The target is a WYL domain-containing protein from Myxococcota.

Target sequence: MSRADRLMDLVDVPRVREGAGAPPPELLRLFERAFTGGVGLGFAYVHREGHATMRRVEPHGLLVEPPVWYVVARDVDKGEPRTFRMDRIARPRLLPEVQFRPDPALVDAQLPDRERWRPLTAP

Starting minibinder sequence: MKKYRKEVEEILEELMRKIKEKLGPLYSIVKFIMRNPKVPEEKVEEFIREVFGEVLSEEDLEKLIEIAKNYGFALTPPQ

Backbone model:
């Protein structure tokens, strides 16, 4: 890949100062692999105060309220659904030892104001 | 339930071809993103501009936005 093809990677992140904006392609690729392969995703989750906690999750879906992108997941250690901001995810990796089937109902349960949210896919 | 008309399918296929040409290896990730997220209806245009604003002409962006708003679908060409 030439340097010119990477200019989009060098463009300033969107003006949103809270770390919002489209996630890096590497993170999206790992999410895709975990979701389609039905395997877990592990990452450091960086909180707003700057410290990180390690998370092991089943990634059940993706929500986007521009400019913020979210993973809707089940936290494997706590067994609870949780919504994670993708701009706070660091060092993502696949967790093949965690296996699951994506559950659309888990995603739907996490939606605030469900009537506002539409899948981009046809029903 | 709304279905694609043939005209809309042809427009979408052409747009996805242009996107694939510009994105190269990243195209598969973009296809996945377009098929899988839930987005608030009032934010669909903003989403498309965020993802494709540097890839498509303004004319093509408007076509893609219109398709997404009217059909509520992932922006993936038919198999």

All structures and outcomes described here were computed, with each design judged at its predicted interface, and none was measured.

## Step 1: positions 72, 73 and 74

Mutating the binder's Gly72 to Pro, Phe73 to Ser and Ala74 to Gly was strongly favored by the calculation, and this design became the template. The loop itself lost contacts: Phe73 had formed a backbone hydrogen bond with target Leu120, and Ala74 had rested against target Thr121, whereas the new residues at most grazed the target's C-terminal tail. Elsewhere, backbone hydrogen bonds appeared from binder Met34 to target Thr121 and from binder Pro25 to target Arg29. The reshaped loop may have let the tail settle differently, though no single mutation can be credited.

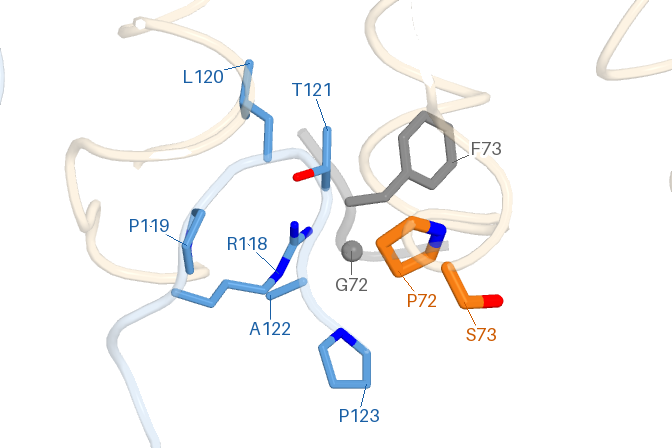
Gly72 to Pro and Phe73 to Ser beside target residues Arg118 to Pro123, with old side chains in gray, new ones in orange and the target in blue. Only one of the repeated predictions is pictured each time, with dashes for its possible hydrogen bonds; the text counts only contacts that most of the models share.

## Step 2: position 48

The calculation disfavored Ile48 to Met, in the binder's third helix, so Ile48 stayed. Both side chains lay against target Leu120, and the only loss was the distant hydrogen bond from binder Pro25 to target Arg29. The contacts explain little here, although flexible methionine may make a less settled surface than branched isoleucine.

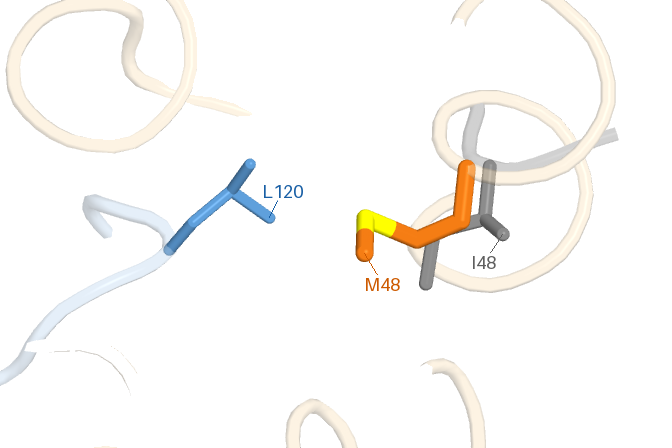
Ile48 to Met next to target Leu120.

## Step 3: positions 26 and 40

Leu26 to Gln together with Pro40 to Ile was strongly disfavored and was dropped. The binder could no longer be placed reliably on the target. In the template, Leu26 of the second helix had touched target Pro25, and Pro40, in the following loop, had sat against target Glu65 and Trp117. Either a polar group at the first site or a beta-branched residue at the second could have been responsible.

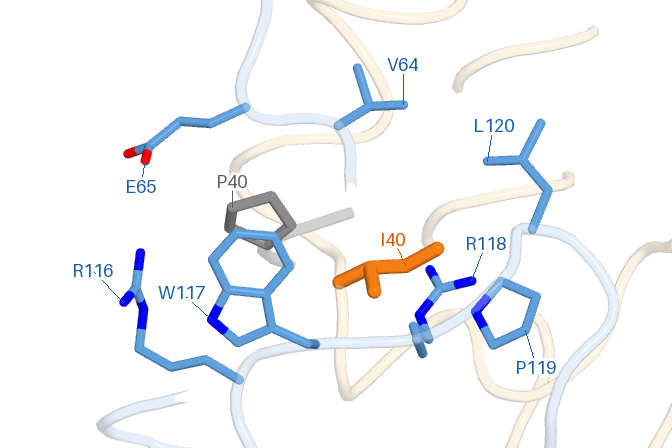
Pro40 to Ile, laid onto the template's pose, near target Glu65, Arg116 and Trp117.

## Step 4: position 74

Changing Gly74 to Ala made no real difference to the calculation, and the template kept glycine. Neither residue held a steady contact with the target, though a hydrogen bond from binder Met34 to target Thr121 was lost. Since this restored the starting residue, Gly74 was probably not the source of the gain in step 1.

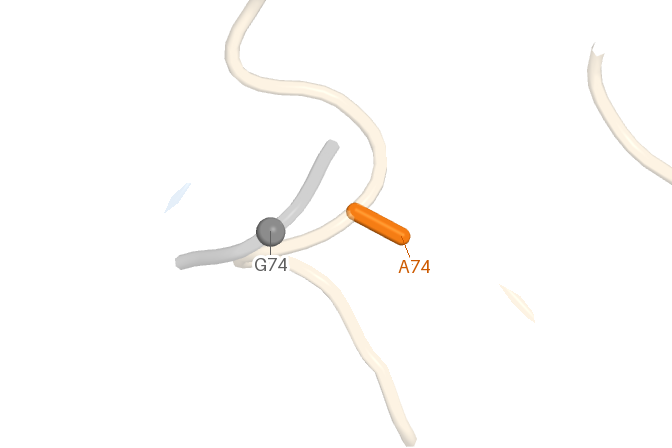
Gly74 to Ala, with no target residue close enough to be drawn.

## Step 5: position 47

Phe47 to Tyr was disfavored by the calculation and was not kept. From the third helix, either ring reached target Val64, Pro66, Trp69 and Leu120. This patch is largely nonpolar, and the added hydroxyl gained no hydrogen bond to the target, so it may have been costly to bury. Some contacts also shifted along the binder's second helix.

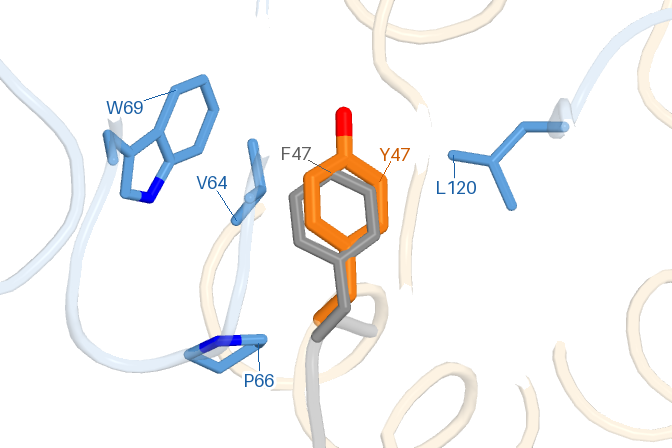
Phe47 to Tyr among target Val64, Pro66, Trp69 and Leu120.

## Step 6: position 36

The calculation favored Asn36 to Ile, which entered the template. At the end of the binder's second helix, asparagine had only brushed target Phe35, Leu62 and Pro119, while isoleucine packed firmly against Phe35. A hydrocarbon side chain probably suits that aromatic neighbor better than an amide does. The gain came even though binder Pro25 and Leu26 lost their target contacts, which suggests these were minor.

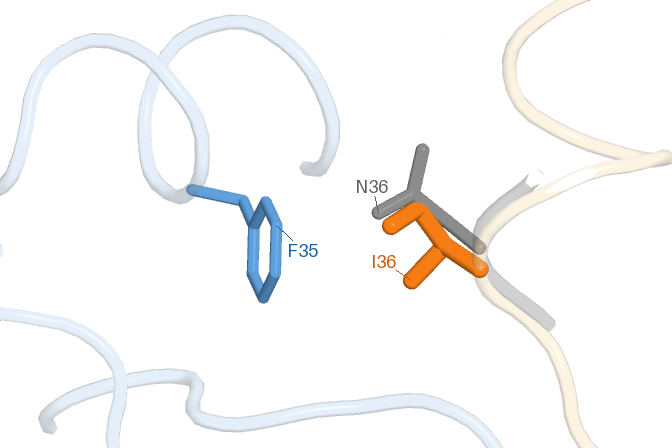
Asn36 to Ile beside target Phe35.

## Step 7: positions 34 and 40

Met34 to Gly, paired with Pro40 to Ile, was heavily disfavored, and the template stood. No dependable binding arrangement was predicted. Binder Met34 had made backbone hydrogen bonds with target Leu120 and Thr121; glycine can make these too, but tends to destabilize a helix. Ile40 was shared with step 3, making it a suspect, although it was never tested alone.

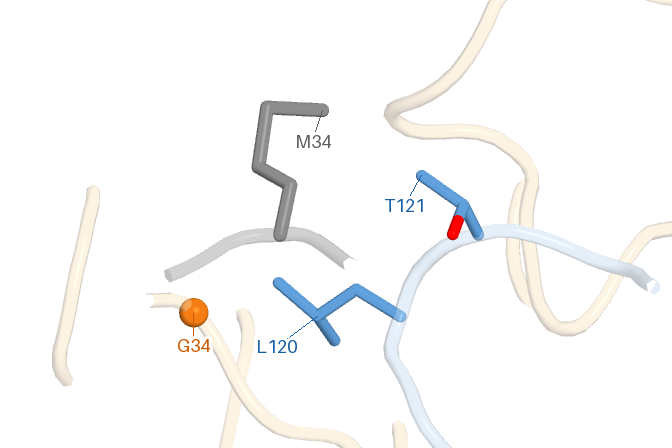
Met34 to Gly, laid onto the template's pose, near target Leu120 and Thr121.

## Step 8: positions 39, 41 and 74

The combination of Val39 to Arg, Glu41 to Lys and Gly74 to Asn was strongly disfavored and discarded. The prediction gave no trustworthy complex. Binder Val39 and Glu41 had paired their backbones with target Arg118 and Arg116, respectively, and Glu41 had also formed a salt bridge with Arg118. Adding positive charges beside these arginines plausibly caused repulsion. Gly74 had only skimmed target Ala122, but a contribution from its mutation cannot be excluded.

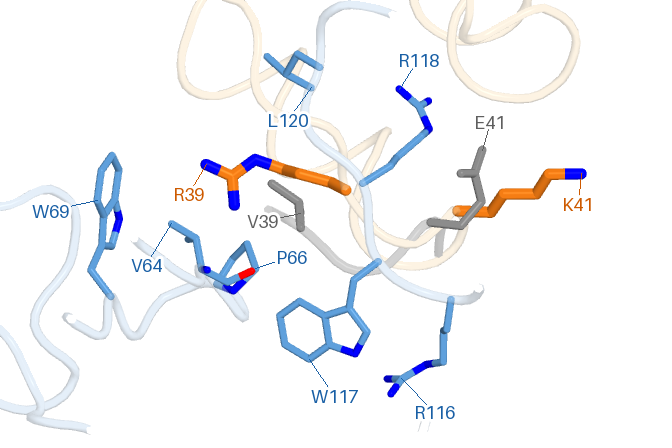
Val39 to Arg and Glu41 to Lys, laid onto the template's pose, near target Val64, Arg116, Trp117 and Arg118.

## Step 9: positions 35 and 38

Arg35 to Ala with Lys38 to Glu was also strongly disfavored, leaving the template unchanged. The binder's position became uncertain. Its Arg35 had made only glancing contact with the target, but Lys38 had hydrogen-bonded through its backbone to target Leu62 and Val64, lain along Trp117 and Arg118, and formed a salt bridge with Asp108. Putting an acid opposite that aspartate is the likelier cause, though the pair was not separated.

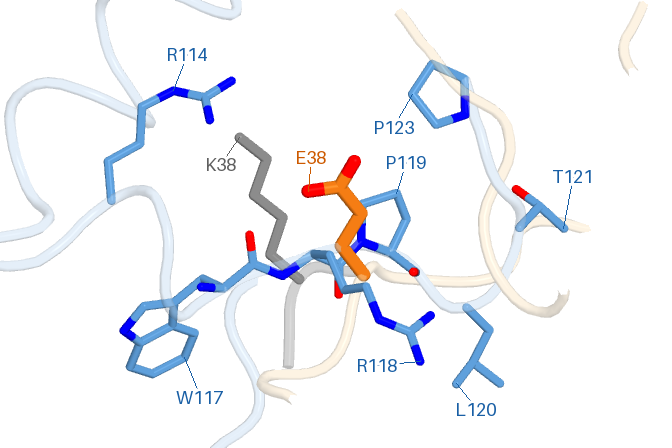
Lys38 to Glu, laid onto the template's pose, near target Arg114, Trp117 and Arg118.

## Step 10: positions 29 and 73

The calculation strongly disfavored Ile29 to Glu combined with Ser73 to Ala, and neither was retained. The binder docked in a different way. Its Ile29 had nestled against Leu28, Arg29 and Glu32 on a target helix, whereas Glu29 merely grazed target Phe35. Binder residue 73 made only faint contacts before and after, so a charge on the packing face of the second helix seems the more probable disturbance.

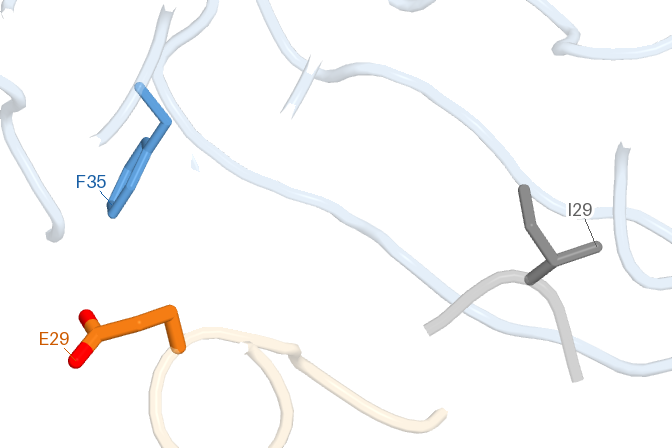
Ile29 to Glu near target Phe35, with the old binder laid onto the new pose.

## Step 11: positions 33, 47 and 50

Together, Ile33 to Met, Phe47 to Leu and Glu50 to Asn were disfavored by a wide margin and were set aside. Binder Met33 kept the contact with target Trp69 and added Leu28, but Leu47 no longer reached target Val64. Glu50 had hydrogen-bonded to target Trp69 and the backbone of Ala22, while the shorter Asn50 only brushed Pro66. The third helix thus lost both packing and polar contacts, and their shares of the effect are unknown.

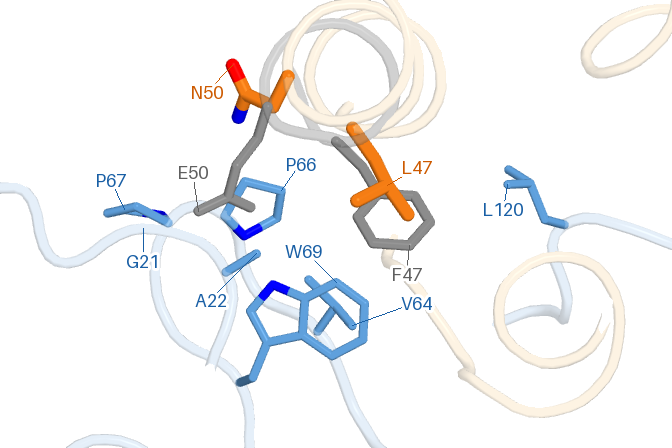
Phe47 to Leu and Glu50 to Asn near target Ala22, Val64, Pro66 and Trp69.

## Step 12: position 46

The calculation was indifferent to Glu46 to Ser, so glutamate remained. Both residues, in the binder's third helix, touched target Pro66. That contact apparently needed neither a charge nor a long side chain.

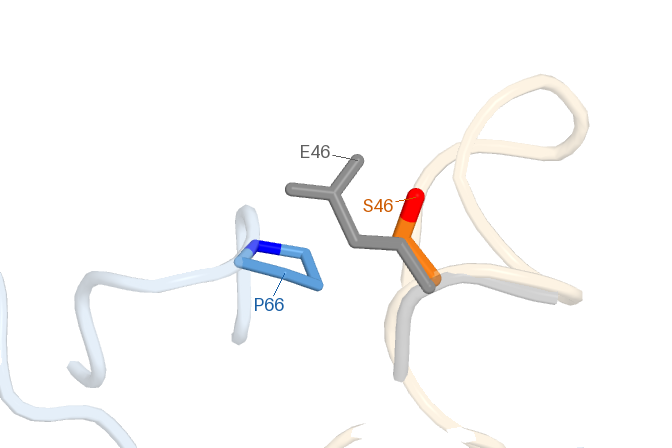
Glu46 to Ser beside target Pro66.

## Step 13: positions 37 and 42

Pro37 to Val with Glu42 to Leu was favored by the calculation, and both mutations passed into the template. In the binder's central loop, Pro37 had touched only target Leu62, while Val37 also reached Val64 and Leu120. Leu42 gave up the glutamate's salt bridge to target Arg116 and made no lasting contact. Binder Ile33 gained contact with target Leu62, and binder Met34 lost its hydrogen bonds to the tail. Fuller nonpolar packing around Val37 is a reasonable explanation, but neither mutation was tried alone.

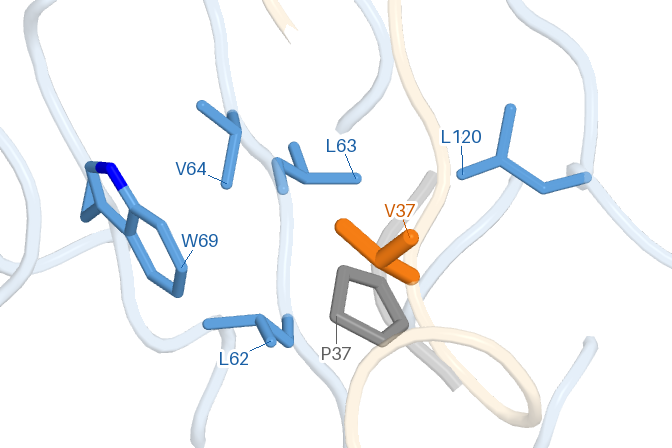
Pro37 to Val among target Leu62, Val64, Trp69 and Leu120.

## Step 14: positions 41 and 68

Glu41 to Arg plus Ala68 to Lys was disfavored, and the template was retained. Binder Arg41 kept the backbone pairing with target Arg116 and added a hydrogen bond to the backbone of Glu115, but it brought a positive charge close to Arg118. Lys68, in the fourth helix, gained contacts with target Leu120, while binder Ser73 and Leu75 lost their backbone bonds to the tail. Charge repulsion or the disturbed tail may have outweighed the new contacts.

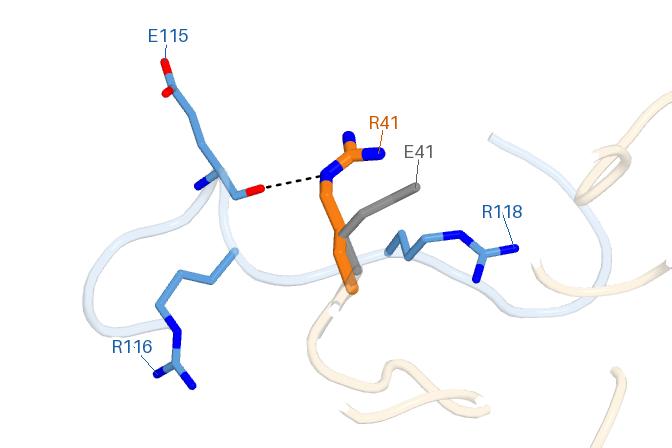
Glu41 to Arg near target Glu115, Arg116 and Arg118.

## Step 15: positions 29, 40 and 73

The calculation came out strongly against Ile29 to Tyr, Pro40 to Tyr and Ser73 to His, and all were dropped. It could not settle on a credible complex. Binder Ile29 had lain against target Leu28 and Arg29, Pro40 against Glu65 and Trp117, and Ser73 had paired its backbone with Ala122. Each was replaced by a larger aromatic residue, so crowding is plausible, though its location is unclear.

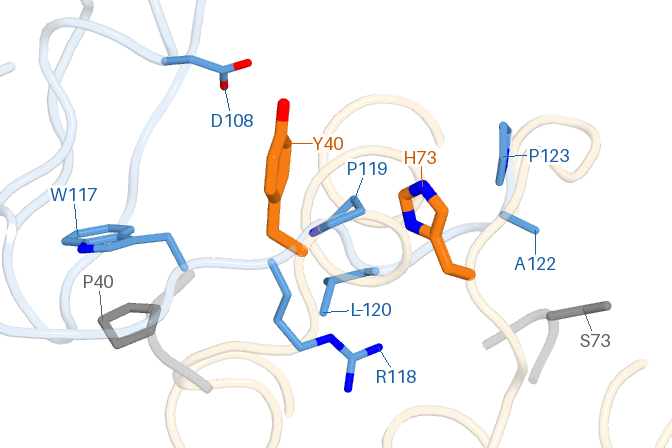
Pro40 to Tyr and Ser73 to His, laid onto the template's pose, near target Asp108, Trp117, Arg118 and Ala122.

## Step 16: position 35

Arg35 to Lys was neither favored nor disfavored, and arginine was kept. Binder Arg35 had lightly touched target Thr36 and Thr121, while Lys35 made a backbone hydrogen bond to Thr121. Either basic residue seemed adequate at this marginal site.

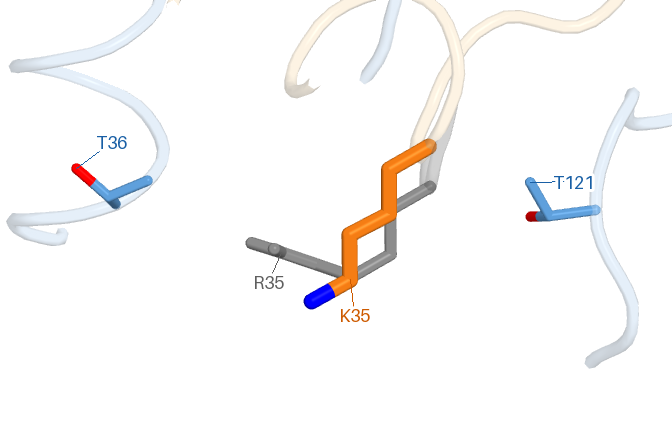
Arg35 to Lys near target Thr36 and Thr121.

## Step 17: positions 33 and 50

Ile33 to Val together with Glu50 to Arg came out level with the template and was not adopted. Binder Val33 retained the contacts with target Leu28, Leu62 and Trp69. Arg50 still touched target Pro67 but lost the hydrogen bonds to Ala22 and Trp69, while binder Val37 gained a backbone bond with target Leu120. The Glu50 bonds therefore looked dispensable in this setting, which hints that Leu47 or Met33 mattered in step 11.

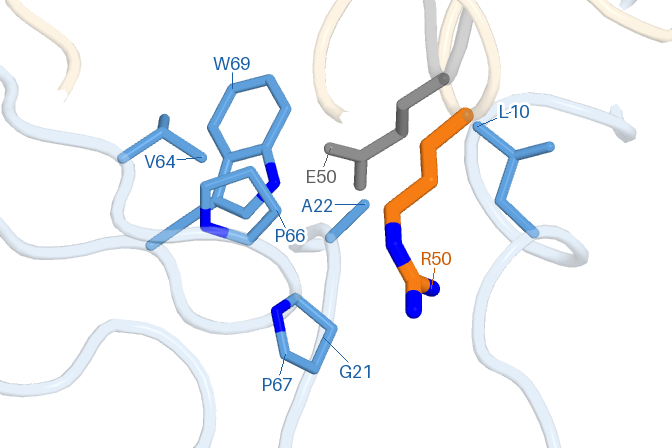
Glu50 to Arg near target Gly21, Ala22, Pro67 and Trp69.

## Step 18: position 46

With Glu46 to Asp, the calculation showed no preference, and the template stayed as it was. The shorter acid preserved the binder's contact with target Pro66, as serine had.

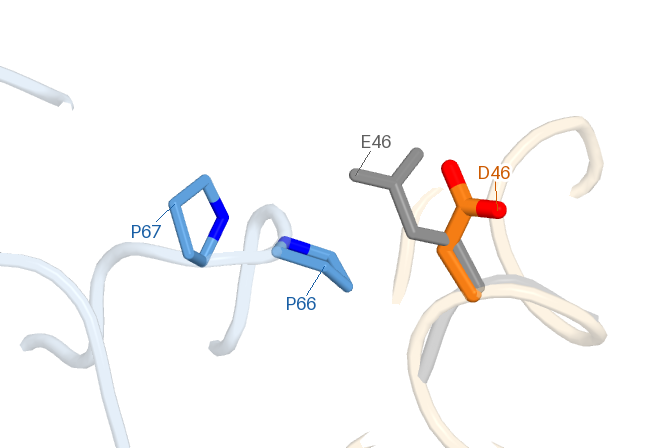
Glu46 to Asp beside target Pro66 and Pro67.

## Step 19: positions 40 and 46

Pro40 to Leu with Glu46 to Lys was neutral in the calculation and was not carried forward. Binder Leu40 kept the contacts with target Glu65 and Trp117, added Arg116, and formed a backbone hydrogen bond with Val64. Lys46 still touched target Pro66, and binder Lys43 gained a salt bridge with target Glu65, while binder Val39 and Val44 each gave up some packing. Proline was thus not essential at position 40. The earlier designs with Ile or Tyr there may have suffered from side-chain shape or from their accompanying mutations.

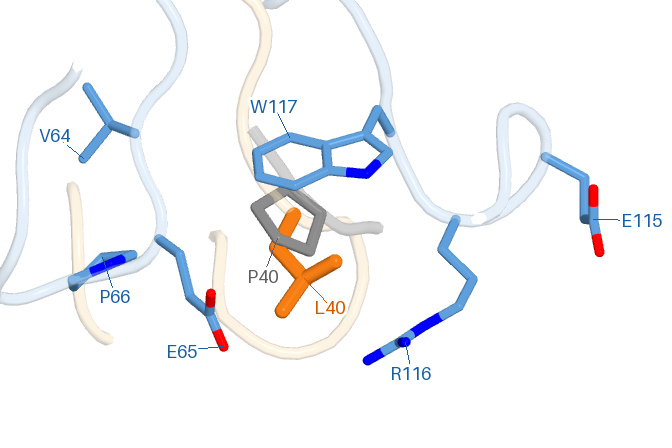
Pro40 to Leu near target Val64, Glu65, Arg116 and Trp117.

## The best design and what the target wants

The best design was the template from step 13, which the calculation strongly favored over the start and modelled with a confident interface. It carried Asn36 to Ile, Pro37 to Val, Glu42 to Leu, Gly72 to Pro, Phe73 to Ser and Ala74 to Gly.

Final sequence: MKKYRKEVEEILEELMRKIKEKLGPLYSIVKFIMRIVKVPELKVEEFIREVFGEVLSEEDLEKLIEIAKNYPSGLTPPQ

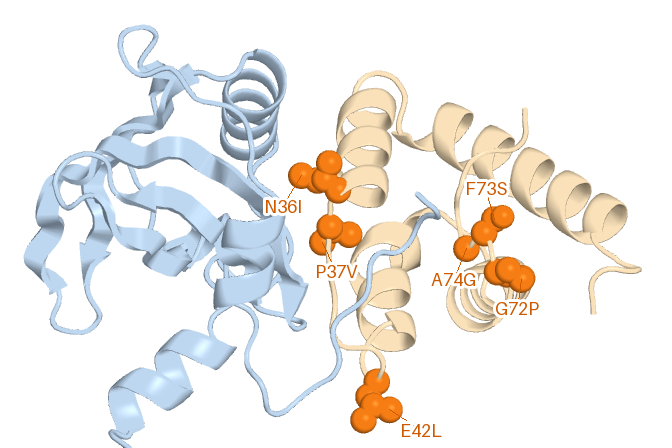
The whole final complex, with the target in pale blue, the binder in pale orange and the side chains that differ from the start as orange spheres.

The predictions favored a continuous nonpolar face. Binder Ile29, Phe32, Ile33 and Ile36 covered the target's helix from Leu28 to Thr36, while Val37 and Phe47 met the patch formed by target Leu62, Val64, Trp69 and Leu120. The clearest single-mutation lessons were isoleucine over asparagine at 36, phenylalanine over tyrosine at 47, and isoleucine over methionine at 48.

The binder's central loop supplied backbone pairing, with Lys38 bonded to target Leu62 and Val64, and Val39 and Glu41 to target Arg118 and Arg116. The predictions supported keeping a positive charge at 38, opposite target Asp108, and avoiding one at 39 and 41, near the target's arginines. They also argued against a charged or bulky residue at 29, and against Ile or Tyr at 40, although all these warnings came from combined mutations. Beside the target's tail, they favored binder Pro72 and Ser73 as a pair. Position 46 accepted acidic, basic and small polar residues, and positions 35, 50 and 74 also showed some latitude.